Recognition of a YopX family protein by a nanobody

The target is a YopX family protein from Exiguobacterium, possibly a single domain of it: MNDISFRAWHNEREWMYEVTSINLKTGTLAIEYDEMSERVPMKDVTLLPFTGLYDTRGRRIYVRDIVECVYEPWDTPTIDQVHMNGGRILYGNCIAAHVFNSHEFVHVIGNALEHPERLNKNKDDEVKRHCGVCHEITLNQDWCDKCLRHSEEMRAEIQRRKAEKQKRREGRSSG

The starting nanobody, numbered sequentially rather than by an antibody scheme, is: DVQLQASGGGSVQAGGSLRLSCVASQNIFNFNWLGWYRQVPGSQRERVALILIGGILYAGSVEGRFTISRDNAKNSIYLQMNNLKPEDSAVYYCRASDKNDYWGQGTQVTVSS

Folding the sequences together gives this model.
């Protein structure tokens, strides 16, 4: 039986989130970042399904993921995105499963929404770590500074909303 | 147009070391990948070592003995070859790729028994 999993790109925030639930009746979904959860309208996100494929490190490959691949018939490295067309999972113009099943190197290096520049750009031979969230290169941290800052900002906003909601409840109870 | 100039080849006894260099005429920082290949006459050119966005890939026959590296300030790519074997004898070519594909002219490595 297939695993079902999604990521969600929030179109206005331009940020990638994990998806923990989808409510089709209300047209909303729960997004999660750094153990914080929020329900948002489905119209506000681009939903990115898990393809059912894994890279050589065991990472799930989602739709629009950018994959760096060395594949025997071509004998050259390629970089392209995974996408859906006509119910098929493609890597560039090829059936993704055919490319990924028999090769030494398949690594997710980003997503076309987060890292569009990586489809035709930059190599870094000092790769020691990648951010566990956004895959940006970090030399001394599990998370890059950008992702850490986003977590702090989201946490602060959630705390602000909770404090405002608590003041309203206390005022009603007191009053 | 990018030009790659390979050097550092030569003759060495088995067990010896050589360091190959490849100097680019322009900035190599933005290339999608960089690498070294080798070819014995009458055979297809084969991958030896690649620097990729996601990491470094070595051919199984050279892993642990060869090290690929780069110096962006000098626009250079290197291949340190240790514990050389007669099977390593070949013409070695550096390669760099952005949207176009660029090859060095090759440098001969000869390993004697």
């Amino acid at each position: 039986m297939n695993d079902i999993s999604f990521r969600a790109w929030h179109n206005e925030r331009e940020w990638m989130y994990e998806v923990t639930s989808i409510n089709l009746k209300t047209g909303t979904l729960a997004i999660e970042y750094d153990e914080m959860s929020e329900r948002v309208p489905m119209k506000d996100v681009t939903l990115l399904p898990f393809t059912g494929l894994y890279d050589t490190r065991g990472r799930r490959i989602y739709v629009r993921d950018i994959v760096e691949c060395v594949y025997e018939p071509w004998d050259t490295p390629t970089i392209d995105q995974v996408h859906m067309n006509g119910g098929r999972i493609l890597y560039g113009n090829c059936i993704a499963a055919h490319v990924f099943n028999s090769h030494e190197f398949v690594h997710v290096i980003g997503n076309a929404l987060e890292h569009p520049e990586r489809l035709n750009k930059n190599k870094d031979d000092e790769v020691k770590r990648h951010c566990g969230v956004c895959h940006e290169i970090t030399l001394n941290q599990d998370w890059c500074d950008k992702c850490l800052r986003h977590s702090e900002e989201m946490r602060a906003e959630i705390q602000r909303r909770k404090a405002e909601k608590q003041k309203r409840r206390e005022g009603r109870s007191s009053g | 147009d990018v030009q790659l100039q390979a050097s550092g080849g030569g003759s060495v006894q088995a067990g010896g070391s050589l360091r190959l260099s490849c100097v680019a005429s322009q900035n190599i920082f933005n290339f999608n990948w960089l690498g070294w290949y080798r070819q014995v006459p009458g055979s297809q050119r084969e991958r030896v070592a690649l620097i990729l966005i996601g990491g470094i890939l070595y051919a199984g026959s050279v892993e642990g003995r060869f090290t690929i590296s780069r110096d962006n300030a000098k626009n250079s790519i290197y291949l340190q070859m240790n514990n050389l074997k007669p099977e390593d004898s070949a013409v070695y070519y550096c390669r760099a790729s952005d949207k176009n594909d660029y090859w060095g002219q090759g440098t001969q490595v000869t390993v004697s028994s």

All structures here, and all gains, losses and ties in binding, are computed rather than measured.

The first mutant is N32->D/G54->S/N100->Y. Binder N32 in CDR1 grazes target E68 and K121, G54 in CDR2 hydrogen-bonds through its backbone to target E68 and H107, and N100 in CDR3 has no lasting contact. The combination is predicted to boost binding and becomes the baseline. D32 forms a salt bridge with target K121, S54 adds side-chain hydrogen bonds to E68 and H107 while keeping the backbone ones, and Y100 remains unengaged. The nanobody shifts, so that its Y37 bonds to the backbone of target D75, while its L52 leaves E68 and its I53 leaves I109. The new polar pairings plausibly explain the gain, though no edit is tested alone.

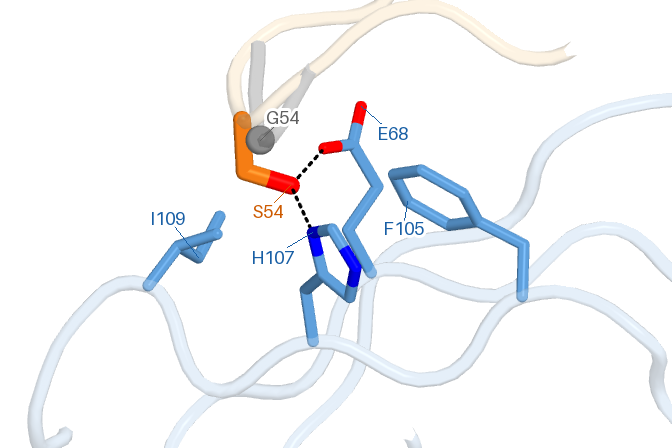
G54->S beside target E68 and H107, with the old residue in gray, the new one in orange and target residues in blue. These views use one predicted model apiece and draw its polar contacts as dashes; the discussion ignores those that don't recur across predictions.

In L50->I/S54->G, the serine bonded to target E68 and H107 reverts to glycine, and a CDR2 leucine resting on target V70 and P77 is replaced by its isomer. This mutant is expected to be a weaker binder and is dropped. It has no reliable placement on the target. Losing the serine hydroxyl is a likely cost, although isoleucine, which branches closer to the backbone, may also fit poorly.

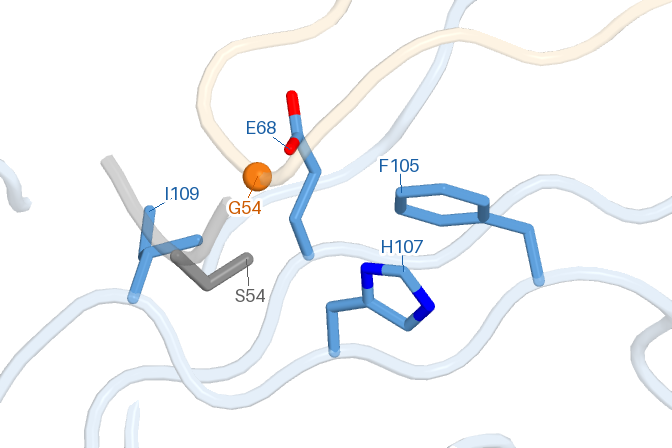
S54->G near target E68, F105 and H107.

L57->Y/K99->S alters a CDR2 leucine lying against target V70 and F105 and a CDR3 lysine touching target D125. The pair is predicted to diminish binding sharply, so the baseline stands. No binding mode is clear. The leucine's nonpolar site may not accept a larger, hydroxyl-bearing ring, and serine gives up a positive charge beside an acidic loop.

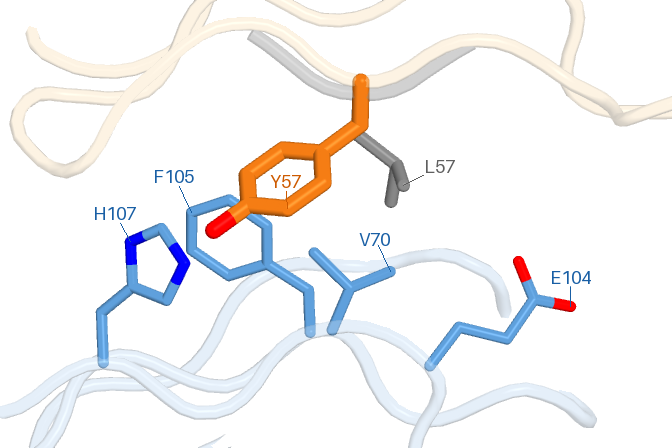
L57->Y near target V70, E104 and F105.

Two CDR2 residues change in S54->F/I56->V: the serine bonded to target E68 and H107, and an isoleucine that only brushes target F105. These edits are expected to hurt badly and are not kept. The mutant's position on the target is uncertain. Phenylalanine seems the likelier cause, since it puts a large ring where a small hydroxyl met two polar partners.

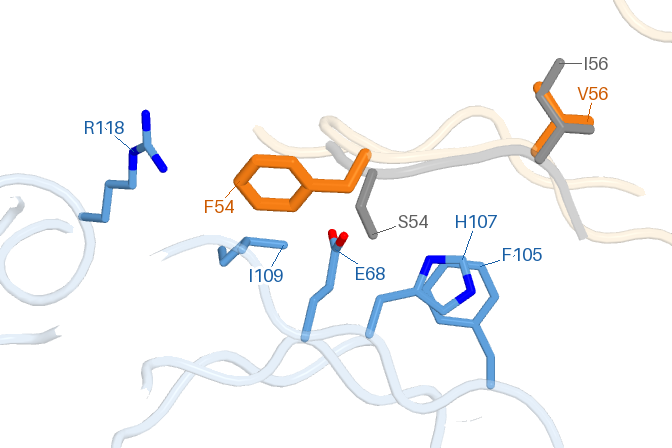
S54->F and I56->V near target E68, F105 and H107.

The mutant L52->M/S54->T/K99->Y replaces the same serine, the lysine touching target D125, and a CDR2 leucine that covers target V70, P77 and F105. A much weaker binder is expected, and the baseline is unchanged. The model cannot place it with confidence. Threonine keeps a hydroxyl but adds a methyl that may crowd the backbone hydrogen bonds, while flexible methionine may fill the leucine's site less well. The loss cannot be assigned among the three edits.

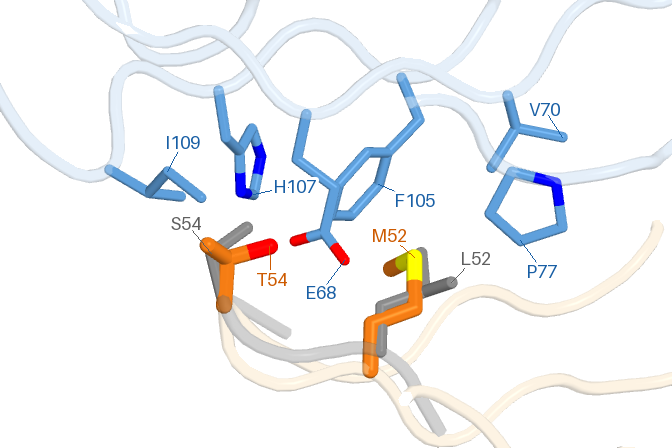
S54->T and L52->M near target E68, V70, P77, F105 and H107.

S54->F/L57->M acts on both the polar contact with target E68 and H107 and the nonpolar contact with target V70 and F105. It is predicted to diminish binding greatly and is set aside, with no dependable complex to inspect. Phenylalanine at 54 has now fared poorly with two different partners, which strengthens the suspicion that this site needs a small residue.

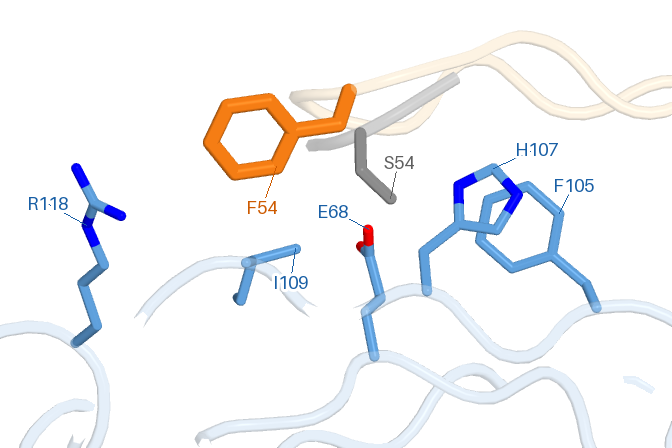
S54->F near target E68, H107 and I109.

R95->Y/D98->K exchanges two charged CDR3 residues. The arginine hydrogen-bonds to target T76, and the aspartate lightly touches target N122. The mutant is expected to be a much stronger binder and takes over as the baseline. Y95 lies against target T76 and P77, whereas K98 only grazes target K121. The nanobody moves again, bringing its framework Q44 onto target W74 and its R47 onto V70, with a backbone-to-backbone hydrogen bond between R47 and target P73. Aromatic rings pair well with proline, so the tyrosine and the closer framework fit probably matter, though K98 may contribute.

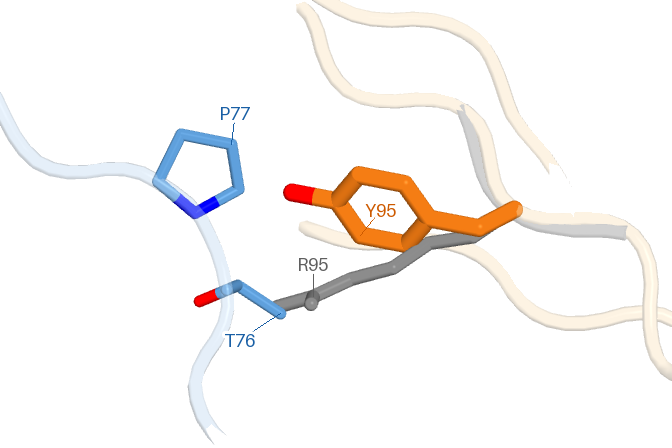
R95->Y beside target T76 and P77.

In N30->R/L50->E/D101->K, binder N30 in CDR1 starts without a steady partner, L50 rests on target P77, and D101 in CDR3 hydrogen-bonds to target T76. Together the edits are expected to hurt severely, and none is retained. No convincing pose emerges. Glutamate would bring a charge against the nonpolar proline ring, and lysine cannot accept a hydrogen bond as aspartate does, so either could be responsible.

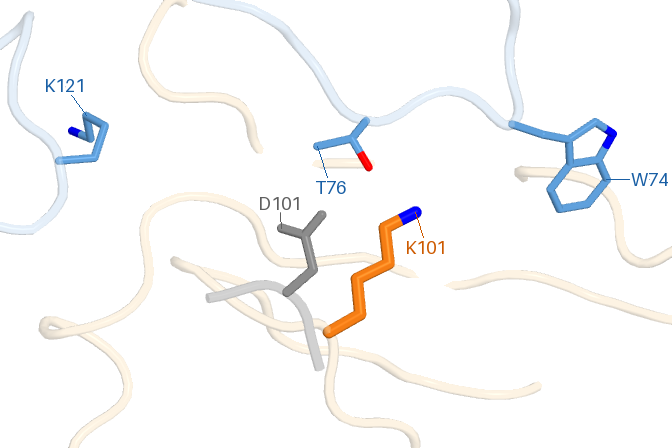
D101->K near target W74, T76 and K121.

I53->L/S97->G changes a CDR2 isoleucine that touches target E68 and bonds to it through the backbone, along with a CDR3 serine that has no persistent contact. Binding is predicted to get a boost, and this mutant is the new baseline. L53 makes the same contacts as isoleucine, and G97 makes none that last. The gains appear elsewhere: binder W33 reaches target K128, K99 leans on target E126, and Y100 hydrogen-bonds to E126. Glycine may let CDR3 settle against the target, but the edited residues' own contacts do not explain the result.

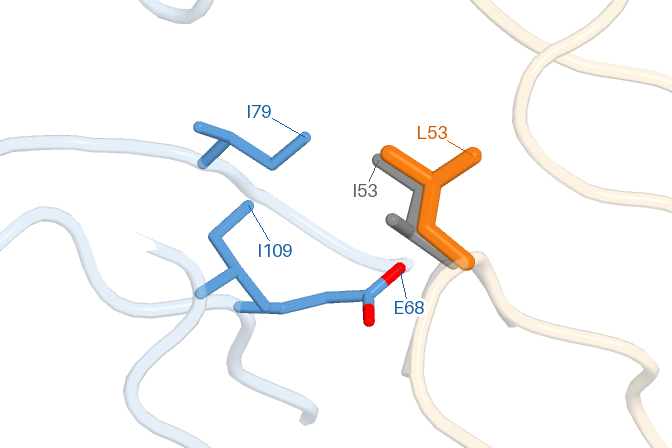
I53->L beside target E68, I79 and I109.

Next comes L57->Y/K99->V. In this baseline the leucine touches target V70, E104 and F105, and the lysine forms salt bridges with target D124 and E126. The mutant is expected to be a far weaker binder and is discarded. Its pose is unresolved. Valine cannot pair with the acids, but tyrosine at 57 also accompanied the earlier large loss and could account for both.

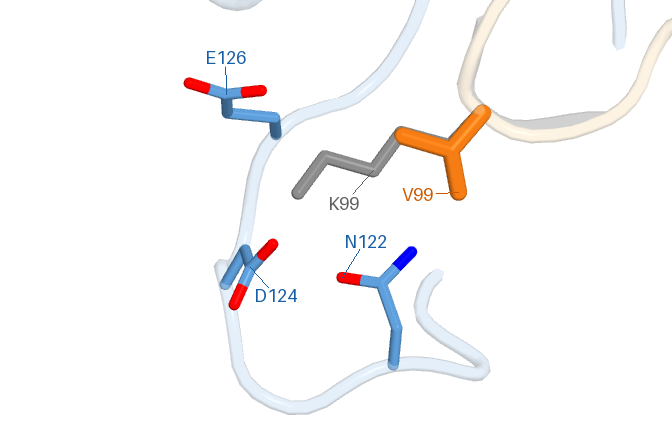
K99->V near target N122, D124 and E126.

S54->T/L57->I makes conservative changes to the serine bonded to target E68 and H107 and the leucine on target V70, E104 and F105. A steep fall in binding is predicted, leaving the baseline in place. The model finds no trustworthy arrangement. Both replacements branch at the beta carbon, which suggests that shape near the CDR2 backbone matters even when the chemistry is preserved.

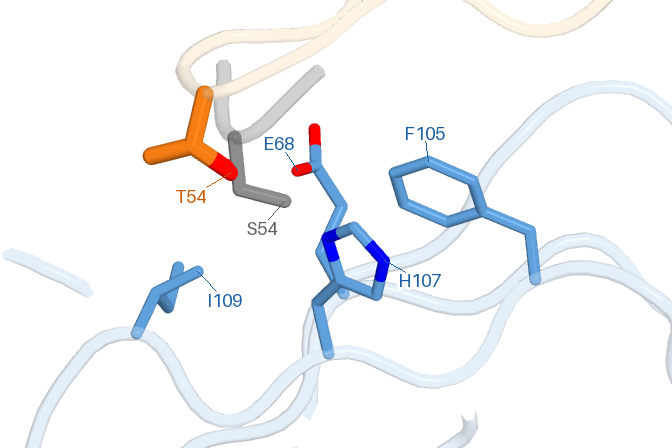
S54->T near target E68, F105 and H107.

With L53->P/Y95->N, the residues replaced are the leucine whose backbone bonds to target E68 and the tyrosine lying on target T76 and P77. The edits are expected to hurt greatly and are left behind. The complex is poorly defined. Proline lacks an amide hydrogen to donate to a carboxylate, and asparagine lacks the broad face of tyrosine, so two contacts are probably weakened at once.

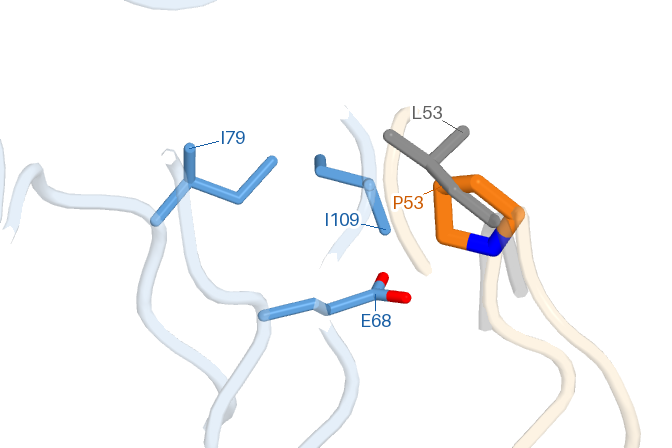
L53->P near target E68, I79 and I109.

L52->F/G55->H enlarges two CDR2 residues, the leucine over target V70, P77 and F105 and a glycine at the edge of F105. This is predicted to diminish binding heavily, and the baseline holds. No pose is well supported. Phenylalanine may overfill the leucine's site, and glycine may permit a turn conformation that histidine resists.

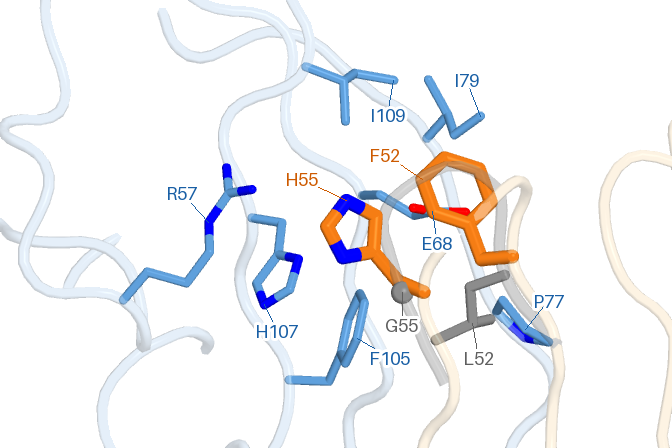
L52->F and G55->H near target E68, P77, F105 and H107.

L53->R/G55->Y/D101->H changes that glycine, the leucine at target E68, and the aspartate that now both hydrogen-bonds to target T76 and forms a salt bridge with target K128. The expected result is a much weaker binder, which is not carried forward. Its placement is uncertain. Arginine could in principle pair with E68, but any benefit is probably outweighed by bulk in the CDR2 turn or by the missing charge opposite K128.

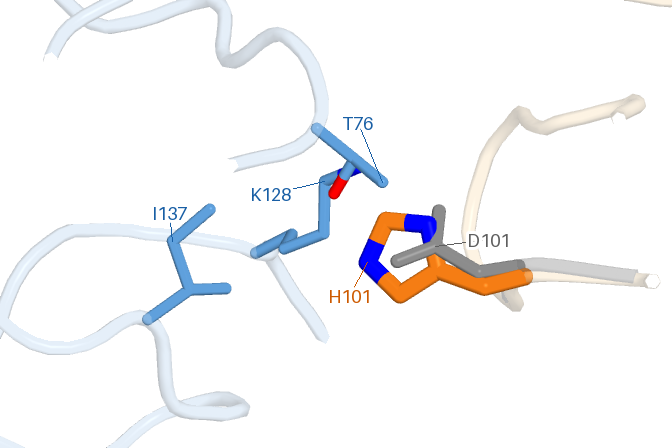
D101->H near target T76, K128 and I137.

In L53->I/Y100->N, both positions return to their starting residues. The leucine contacts target E68, and the tyrosine hydrogen-bonds to target E126 and touches L139. Binding is predicted to stay about the same, and the baseline is retained. I53 keeps the E68 contacts, N100 barely reaches E126, and binder K99 no longer leans on E126. Unless the edits offset each other, neither L53 nor Y100 is essential, which points tentatively to G97 as the source of the earlier gain.

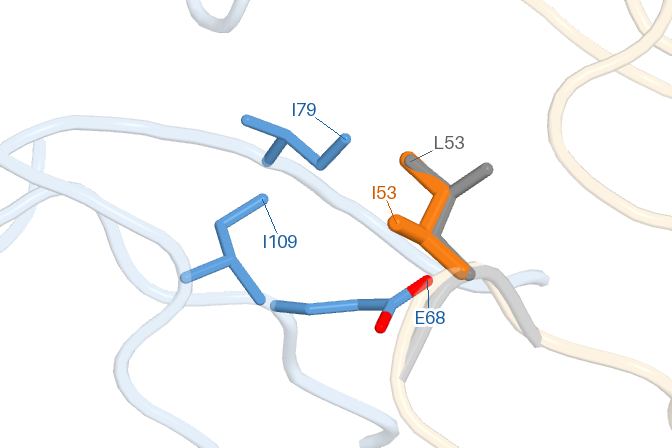
L53->I beside target E68, I79 and I109.

W33->Y/L50->G shrinks two side chains that meet target P77. The CDR1 tryptophan also lies against target T78, I79 and K128 and hydrogen-bonds to E68. The pair is expected to hurt markedly and is dropped. No reliable complex is found. Tyrosine is unlikely to reproduce both the reach and the hydrogen bond of the indole, and glycine would leave a gap beside the proline.

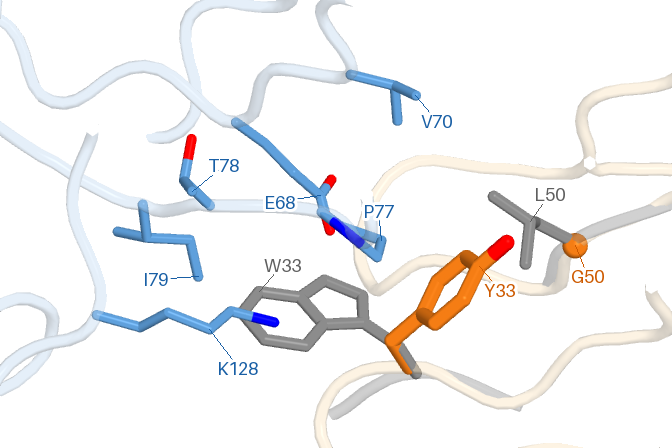
W33->Y and L50->G near target E68, P77, T78, I79 and K128.

G55->Q/D101->E replaces the glycine skirting target F105 and the aspartate held by target T76 and K128. It is predicted to diminish binding strongly, so the baseline remains. The binding mode is again unclear. Because glutamate keeps the charge, the likely causes are its extra length, the loss of glycine's backbone freedom, or both.

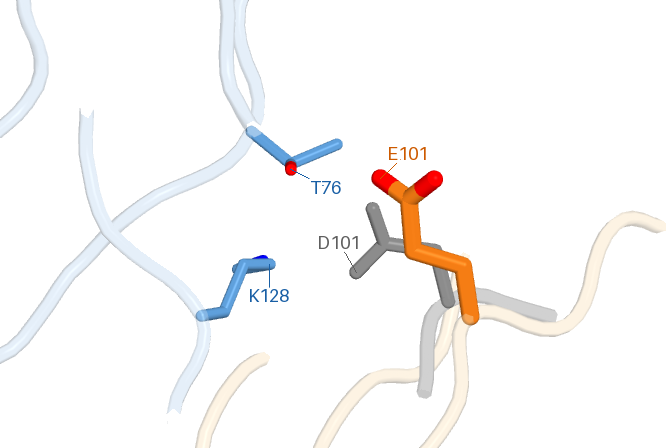
D101->E near target T76 and K128.

I56->L/K99->R alters the isoleucine brushing target F105 and the lysine paired with target D124 and E126. These edits are expected neither to help nor to hurt appreciably, and are not adopted. L56 remains peripheral, and R99 only grazes target D125, E126, K128 and L139. The lysine's salt bridges therefore seem dispensable, although a positive charge near this acidic loop may still be useful.

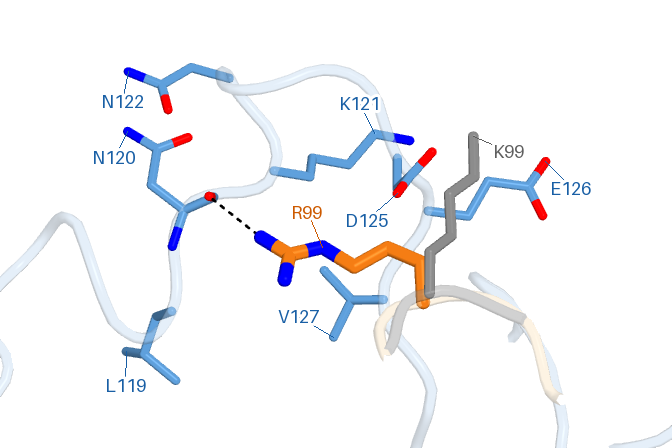
K99->R near target N122, D125 and E126.

The best design overall carries N32->D/I53->L/G54->S/R95->Y/S97->G/D98->K/N100->Y. It has a confidently modelled interface and is expected to be a much stronger binder than the starting nanobody.

Its sequence is: DVQLQASGGGSVQAGGSLRLSCVASQNIFNFDWLGWYRQVPGSQRERVALILLSGILYAGSVEGRFTISRDNAKNSIYLQMNNLKPEDSAVYYCYAGKKYDYWGQGTQVTVSS

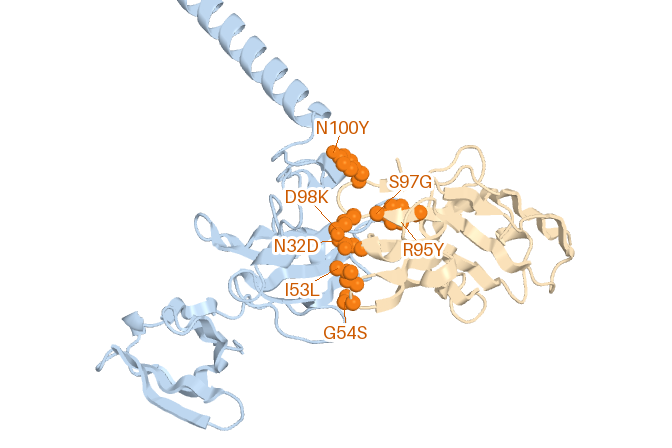
The whole final complex, with the target in pale blue, the binder in pale orange and side chains that differ from the start as orange spheres.

The predictions favor a binder that covers the target's nonpolar surface around V70, P77 and F105 with leucines at 50, 52 and 57, and sets large aromatic residues, W33 and Y95, against P77 and its neighbors. Beside this patch, target E68 and H107 are best served by the backbone of binder 53 and 54 and a small serine hydroxyl at 54, followed by glycine at 55. Binder D101 supplies a short acidic side chain for target T76 and K128, and glycine at 97 may help CDR3 fit. Framework Y37, Q44, E46, R47 and W103 extend the interface along the target loop from E72 to T76, with R47 also forming a salt bridge to target E104.

The predictions leave more freedom at the edges, accepting leucine or isoleucine at 53 and 56, lysine or arginine at 99, and tyrosine or asparagine at 100. They disfavor mutants that add bulk or branching at 54, put a side chain at 55 or proline at 53, reshape the three central leucines, shrink W33 or Y95, or replace D101. Since every mutant combines edits, these preferences are inferences, best supported where several substitutions at one position agree.